User: A tryptophan sits among glutamates on a helical face of my target, the pEK499-p136 HEPN domain-containing protein from Vibrio. I have a nanobody design aimed at that patch.

Target: MDSEGMEALAVSKSNVSTIVWATLCLEQKMERVLTDFFFGKFCGFDPKRHLFEKELLESSAMQFSFKKKLVQKVCVEHQGLSGKKSSKLQGALKRVMEVRNAFAHGQMTLDAKDGVVLNFYSGEHKKFRLNEKFWLNVEADFQTAEELLSEIIT

Starting nanobody: QVQLVETGGGLVQPGGSLRLSCTASGFTFSYYAMNWVRQAPGKGLEWLSSIGLSNSSTTYADSVKGRFTISRDNAKNTLYLQMNSLQPDDTAVYFCARSNGYFQYGPIDYWGQGTQVTVSS

The two are predicted to dock like this:
Amino acid sequence: MDSEGMEALAVSKSNVSTIVWATLCLEQKMERVLTDFFFGKFCGFDPKRHLFEKELLESSAMQFSFKKKLVQKVCVEHQGLSGKKSSKLQGALKRVMEVRNAFAHGQMTLDAKDGVVLNFYSGEHKKFRLNEKFWLNVEADFQTAEELLSEIIT
Amino acid sequence: QVQLVETGGGLVQPGGSLRLSCTASGFTFSYYAMNWVRQAPGKGLEWLSSIGLSNSSTTYADSVKGRFTISRDNAKNTLYLQMNSLQPDDTAVYFCARSNGYFQYGPIDYWGQGTQVTVSS
Repeated sequence: MDSEGMEALAVSKSNVSTIVWATLCLEQKMERVLTDFFFGKFCGFDPKRHLFEKELLESSAMQFSFKKKLVQKVCVEHQGLSGKKSSKLQGALKRVMEVRNAFAHGQMTLDAKDGVVLNFYSGEHKKFRLNEKFWLNVEADFQTAEELLSEIIT
Repeated sequence: QVQLVETGGGLVQPGGSLRLSCTASGFTFSYYAMNWVRQAPGKGLEWLSSIGLSNSSTTYADSVKGRFTISRDNAKNTLYLQMNSLQPDDTAVYFCARSNGYFQYGPIDYWGQGTQVTVSS
């Protein structure tokens, strides 16, 4: 086990909290898409909007996957994004959610052959090799989701 | 020991250009997203730009978009900021900063000493 492999493991472990935080930020943008759709984009105080945000969107009863589904309906059926962009957003959000869940429930090991590996259970035993390609793909998915959600909000 | 050393600051006339460099040592540069942040006299910190693991993965604050370009050379362990169309309100200390991992969205864990940029006639 060399010092470069140990650094890669340490950096990968530090990213756990970052992935959770970045996913929460995407969730907040989805919430803004939904509140803007139901109450308009203008920023005056509205007690109904406040109740919706505080009691429904922020509750544990409304999960990431349900918000993702609602955003899709808002975008496709009510003119939020083009069909291609909406599909791209949904794919990126799905992969972000899968990565967040893997980091939340998985275990990292340093393997002599495969490098840093995230082992987790999702119906079966699965693994991600946490190499440069994996991290570039994860970053691309977060960036795609961020950009497309921001396009809806703007 | 993590070190970030900025160079390329100085005095420039309004409308001019500067290129800042940040040389990194003490860590594997290609594993970390990098940032530029500035602090004008008597003001708080203003994030300017971030770059992920490649030059195609960049973000910018609205105040500098179109005028500033962030880039990196992983072979030279160097981060760059090309600043064009500089104005007096760009006068600040410019800091190179490392994110705590692969994500450009992660928090900053190490800072350089900063380099002074002064835009004045």

How do they meet?

Model: That tryptophan is target W135, counting sequentially along each chain, with no antibody numbering scheme. The binder's CDR1 loop lies against target E7, A8 and V11, CDR2 meets L136 and E139, and CDR3 reaches from V11 and T18 across to W135 and E139. All structures and binding changes here are computed, and none is confirmed by experiment.

User: Binder Q104, in CDR3, hydrogen-bonds to target E139. Does Q104K improve complementarity?

Model: No, predicted binding is about unchanged. The lysine rests against E139 and makes a backbone hydrogen bond with it. Placing a positive charge by this acid brings no evident benefit, so the starting sequence remains the working design.

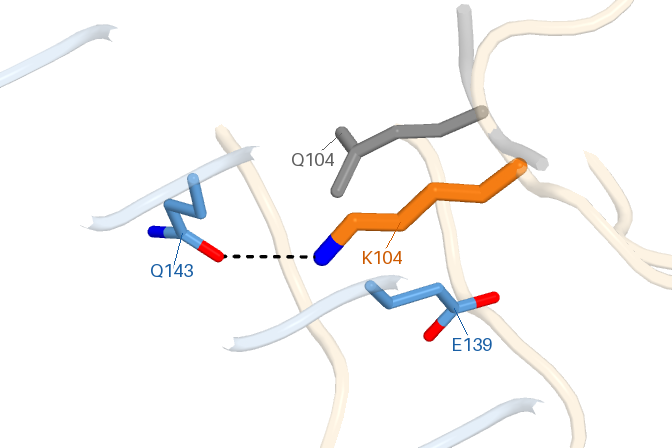
Q104K near target E139 and Q143, with the old side chain gray, the new one orange and target residues blue. In every panel, a dashed line is a polar contact in that particular model; the description keeps to bonds found in a majority of the models.

User: Binder Y31, in CDR1, hydrogen-bonds to target E4 and lies against E7 and A8. I'm worried Y31S might wreck binding. Should I be?

Model: Yes, binding is predicted to worsen sharply. The mutant has no reliable placement on the target, so its contacts are unknown. Serine is probably too small to cover the surface under the ring. Y31 stays.

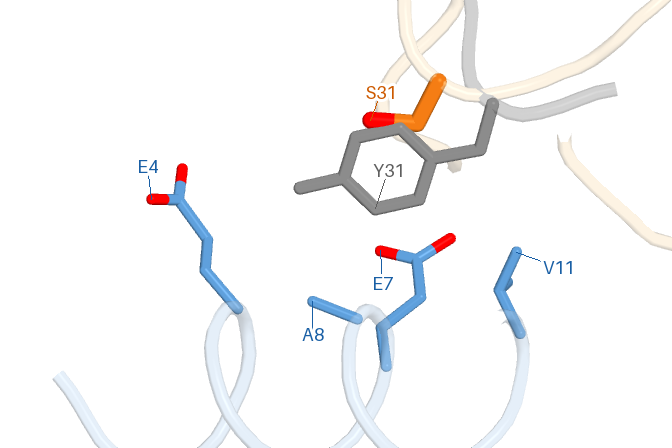
Y31S with target E4, E7, A8 and V11.

User: Binder L53, in CDR2, touches target L136. Is L53M enhancing, neutral or detrimental?

Model: Neutral, by prediction. Methionine touches target E132 and W135 instead, apparently trading one patch of contact for a comparable one. The working design keeps leucine.

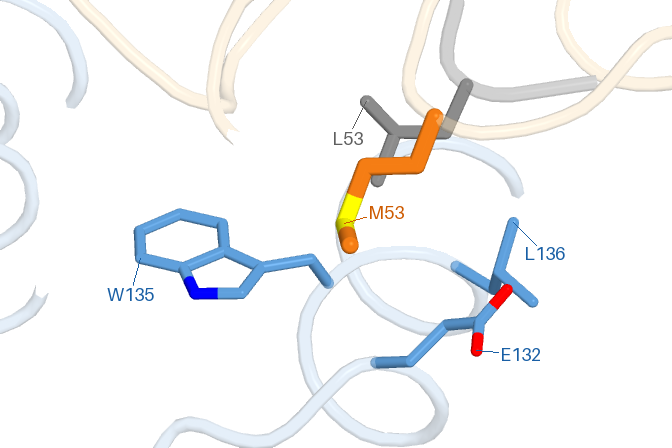
L53M beside target E132, W135 and L136.

User: Binder Y102, in CDR3, sits against target V11 and W135. Would Y102K help or hurt?

Model: Hurt, and badly, in the prediction. No trustworthy bound arrangement emerges. A likely reason is that these largely nonpolar neighbours cannot repay the cost of stripping water from a charged group. The substitution is dropped.

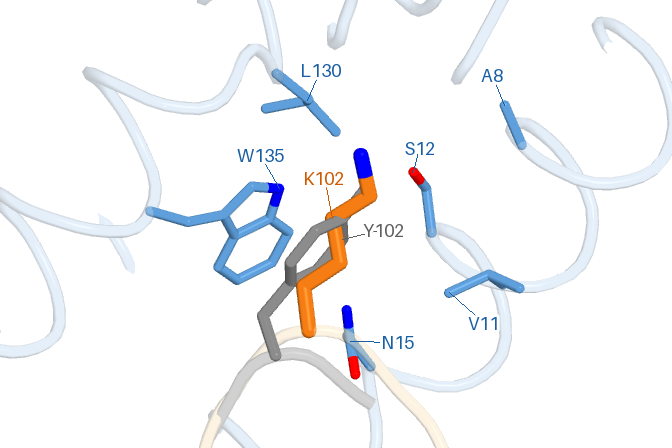
Y102K among target residues including V11, N15 and W135.

User: Binder Y32, in CDR1, hydrogen-bonds to target E7 and leans on V11. Would Y32V be a step backward?

Model: Yes, predicted binding is far worse, and the mutant cannot be placed with confidence. Short, branched valine may fail to reach the surface that the ring covers. Y32 stays.

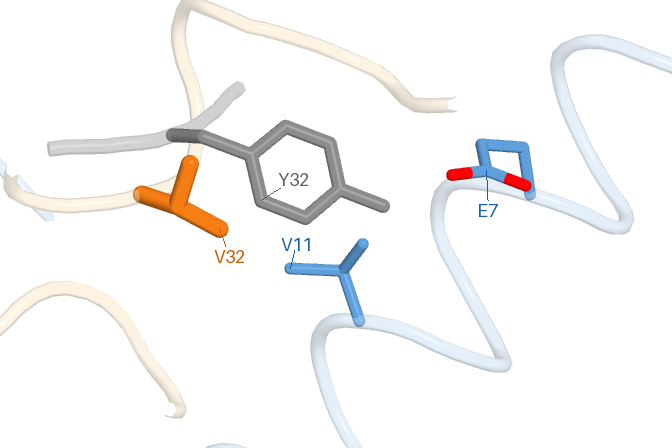
Y32V beside target E7 and V11.

User: Quick sanity check on Y32F, at that same tyrosine by target E7 and V11: gain, loss or wash?

Model: A predicted wash. Phenylalanine keeps the V11 contact and loses the bond to E7, while binder L53 and Q104 pick up packing against target E132 and E139, respectively. Set beside valine, this suggests the ring matters more than its hydroxyl. The working design keeps tyrosine.

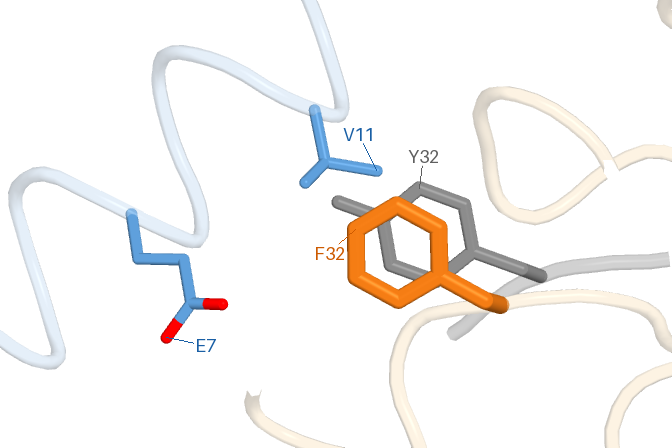
Y32F beside target E7 and V11.

User: Binder S57, in CDR2, hydrogen-bonds to target E139. Does S57Y improve the fit?

Model: No, computed binding stays about level. Tyrosine spreads over target L136, E139, A140 and Q143, but the hydrogen bond goes, as does binder L53's contact with L136. The gains and losses may cancel, and serine stays.

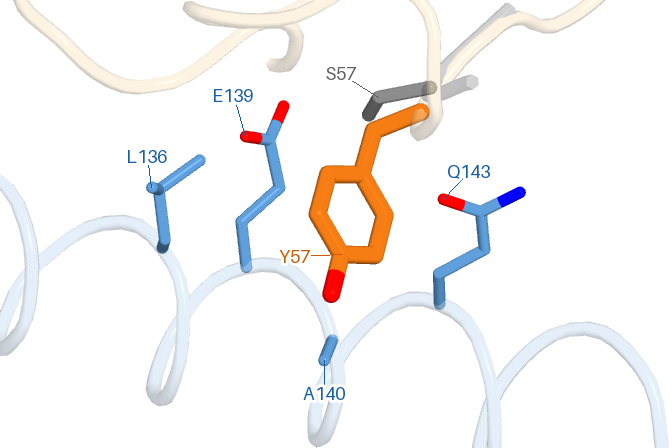
S57Y with target L136, E139, A140 and Q143.

User: Back to binder Y102, against target V11 and W135. Should I worry that Y102M might wreck binding?

Model: No, it is predicted to enhance it. Methionine settles against target N15, I19, W135 and V138, with a backbone hydrogen bond to N15. Binder S30 gains a hydrogen bond to target E132, and binder Y31 reaches target V11 and E132, although binder F103 leaves target E139. A flexible, uncharged chain probably fits between these helices better than a rigid ring. Y102M joins the working design.

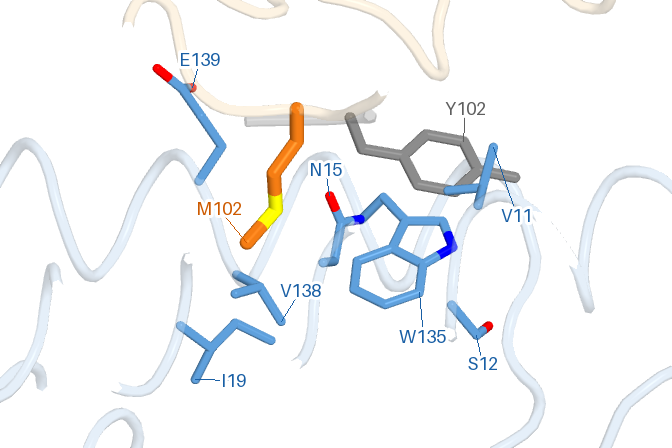
Y102M among target residues including N15, I19, W135 and V138.

User: Binder P107, in CDR3, has no consistent target contact. How would you classify P107L: enhancing, neutral or detrimental?

Model: Detrimental to predicted affinity. The nanobody binds in a different orientation, with leucine just grazing target E132. Proline restricts the backbone, so it may help shape the loop without touching the target. It stays.

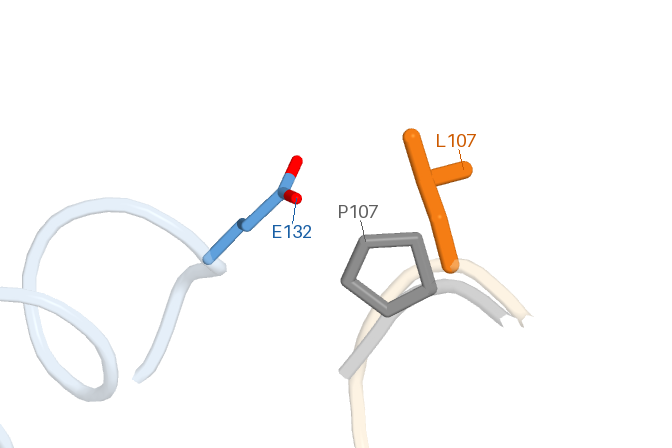
P107L near target E132, with the old binder laid onto the new pose.

User: Binder F103, in CDR3, now contacts target T18, I19, A22 and F142. Would F103Y help or hurt the interaction?

Model: Help, by a large predicted margin. Of those four neighbours, tyrosine keeps only T18. Binder S54 gains a backbone hydrogen bond with target E139, and binder M102 reaches target T18. Meanwhile binder S57 loses its bond to E139, and binder Y105 leaves target W21. The hydroxyl makes the ring more polar, but these contacts do not explain so large a gain. The working design now carries Y102M and F103Y.

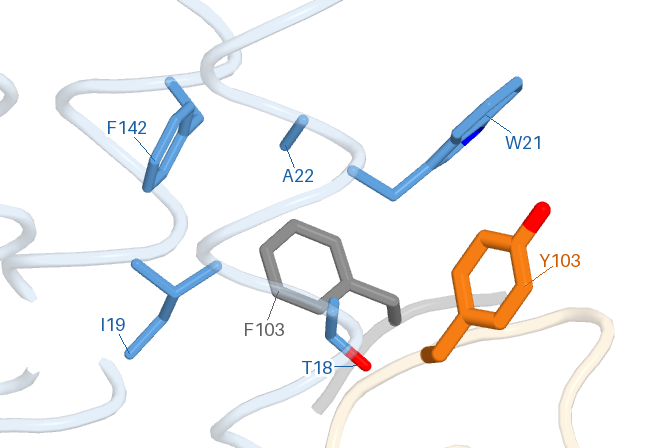
F103Y with target T18, I19, W21, A22 and F142.

User: Binder M102 now nestles among target N15, T18, W135, V138 and E139. Would M102D be a step backward?

Model: Yes, a large one in predicted binding, with no dependable pose. Aspartate is short and would bring a negative charge close to E139 and to nonpolar surface. Together with lysine, it suggests this spot tolerates neither charge. M102 stays.

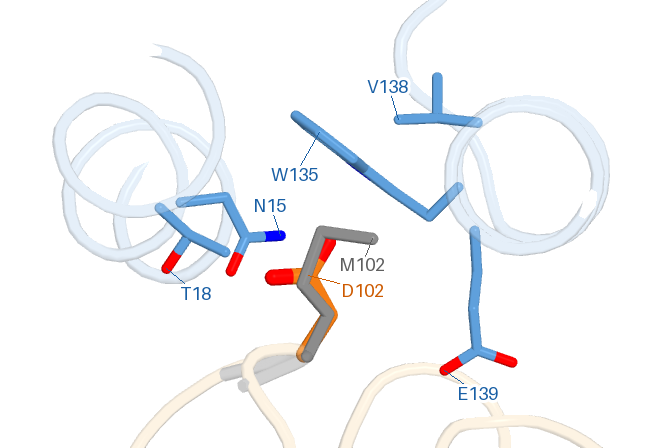
M102D laid onto the earlier design's pose, with target N15, T18, W135, V138 and E139.

User: Binder S56, in CDR2, makes a backbone hydrogen bond with target Q143. Quick check on S56T: gain, loss or wash?

Model: A wash, as modelled. Threonine keeps that bond and adds another to Q143. An extra hydrogen bond may earn little when it merely replaces one to water. The working design keeps serine.

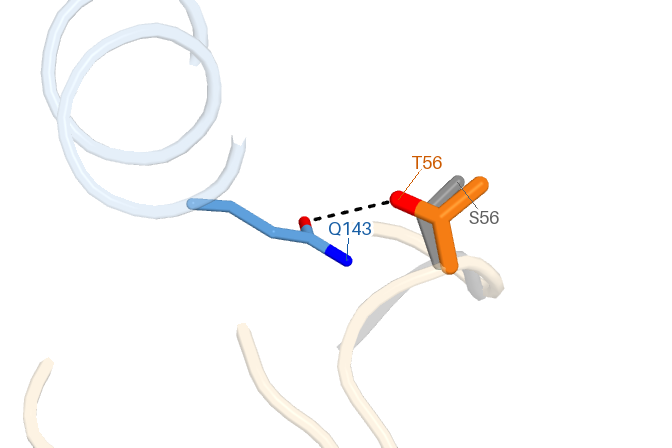
S56T beside target Q143.

User: Binder Y103 rests on target T18. Does Y103L improve complementarity?

Model: No, predicted binding worsens. Leucine touches target N15, T18, I19, W135 and E139, but the nanobody shifts. Some contacts form, including binder S57's bond to E139, while binder T28 and S30 lose target E132 and binder Y31 loses target V11. The broader local packing may come at the expense of CDR1's seating. Y103 stays.

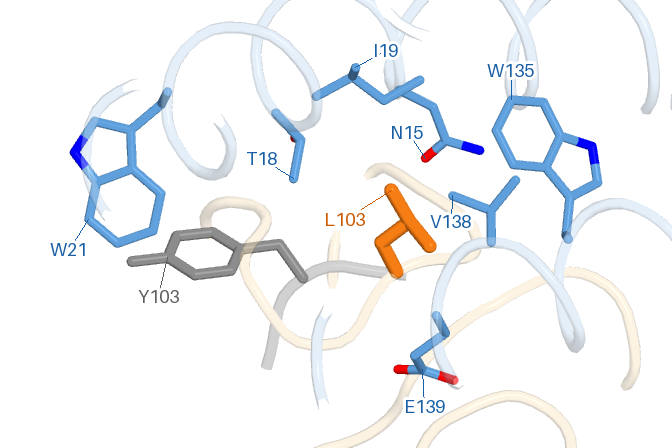
Y103L among target residues including N15, T18, I19, W135 and E139.

User: Binder Y31 now touches target E7, A8, V11, N131, E132 and W135. I'm worried Y31N might wreck binding. Should I be?

Model: Yes, a steep loss is predicted. Asparagine keeps only V11, the pose shifts, binder Y32 lets go of target E7, and binder T28 leaves target E132. As with serine, a smaller polar side chain seems unable to bridge the two helices. Y31 is retained.

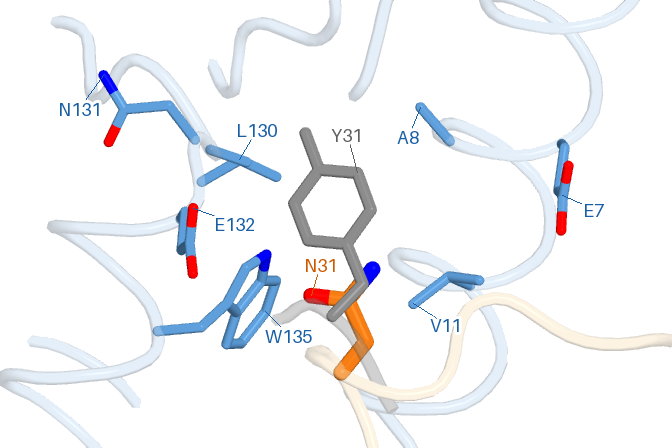
Y31N among target residues including E7, A8, V11, E132 and W135.

User: Binder M102 makes a backbone hydrogen bond with target N15 and sits against N15, T18, W135, V138 and E139. Classify M102L: enhancing, neutral or detrimental?

Model: Detrimental, as computed. Leucine keeps the bond and the contacts with N15, T18 and W135, but loses V138 and E139. Binder Y31 comes away from target N131 and W135, and binder N100 loses its backbone bond to target S14, though binder S57 picks up target E139 and Q143. Branched leucine probably cannot reach as far as methionine, so being nonpolar seems not to be enough here. The working design keeps M102.

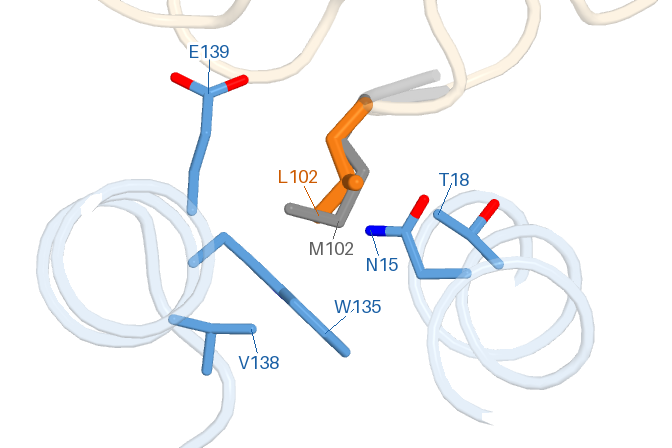
M102L with target N15, T18, W135, V138 and E139.

User: Binder G52, in CDR2, only brushes target E139. Would G52K help or hurt?

Model: Hurt severely, by prediction. Lysine lies against E139, but binder S56 loses its backbone hydrogen bond with target Q143. Despite the opposite charges, a long side chain may crowd the loop or disturb a backbone shape that glycine allows. Glycine stays.

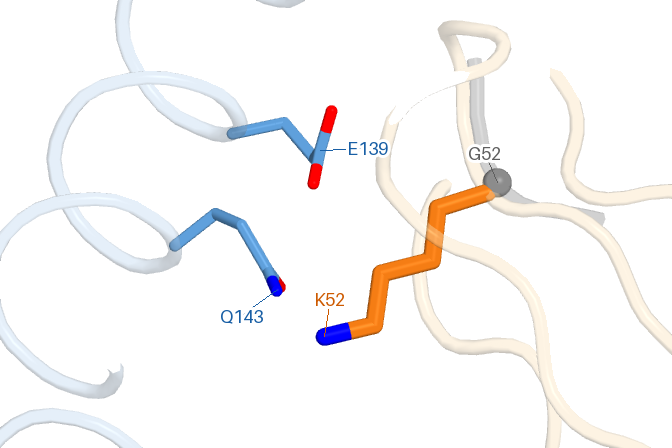
G52K near target E139 and Q143.

User: Binder Y32 hydrogen-bonds to target E7 and now lies against both E7 and V11. Would Y32R be a step backward?

Model: Yes, with far weaker binding expected. Arginine does not pair with E7 and scarcely reaches V11. Contacts reshuffle elsewhere: binder M102 and Y103 gain target F142 and W21, respectively, but the losses include binder Y31's contact with E7 and binder S54's bond to target E139. Charge appears to be no substitute for the ring's fit, so tyrosine remains.

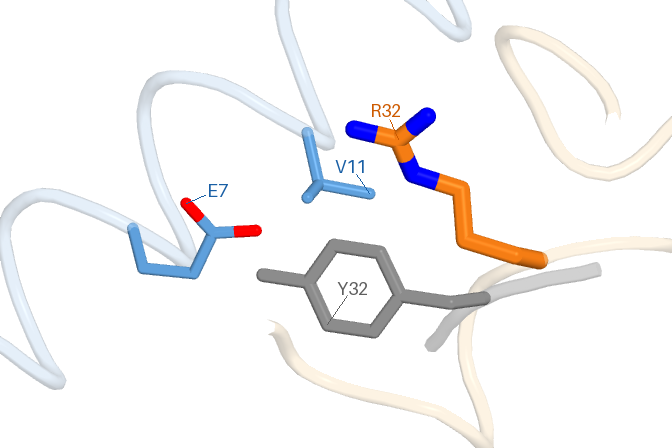
Y32R beside target E7 and V11.

User: Quick sanity check on Y32W, replacing that same ring against target E7 and V11: gain, loss or wash?

Model: A large predicted loss. Tryptophan still hydrogen-bonds to E7 and touches V11, though it no longer packs against E7. Binder M102 loses target T18, and binder N100 swaps its backbone bond to target S14 for another hydrogen bond. These modest changes do not explain the size of the loss, though the larger ring may be too bulky. Y32 stays.

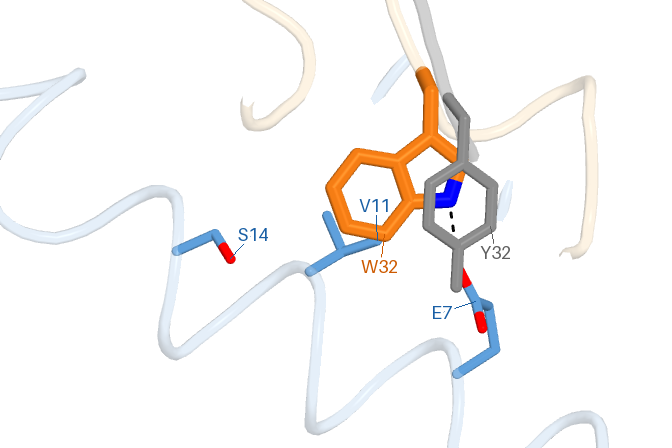
Y32W beside target E7, V11 and S14.

User: Which design comes out best overall?

Model: The one carrying Y102M and F103Y, which is predicted to bind far better than the start and has a confidently modelled interface.

Final nanobody: QVQLVETGGGLVQPGGSLRLSCTASGFTFSYYAMNWVRQAPGKGLEWLSSIGLSNSSTTYADSVKGRFTISRDNAKNTLYLQMNSLQPDDTAVYFCARSNGMYQYGPIDYWGQGTQVTVSS

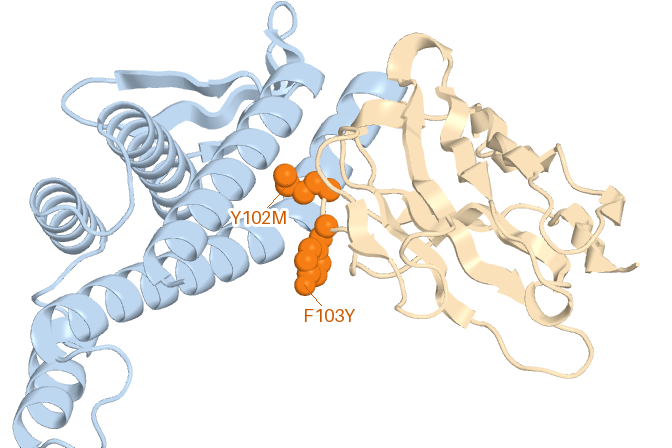
The whole final complex, with the target pale blue, the binder pale orange and the side chains changed by Y102M and F103Y as orange spheres.

User: So what does this target want from a binder?

Model: The predictions favor uncharged side chains shaped to its helices, despite the many glutamates. In CDR1, they favor tyrosine at binder position 31, spanning target E7 to W135, and a six-membered aromatic ring at 32, tyrosine or phenylalanine, against target V11. In CDR3, they favor flexible methionine at 102, among target N15, T18, W135 and V138, and tyrosine at 103 by T18. Hydrogen bonds from binder T28, S30, L53, S54, S56 and N100 surround that core.

They disfavor small polar residues at binder position 31, valine, arginine or tryptophan at 32, either charge at 102, leucine at 102 or 103, lysine for G52 and leucine for P107. The substitutions tried at 53, 56, 57 and 104 leave predicted binding about the same, so an added contact or an opposite charge is not enough by itself.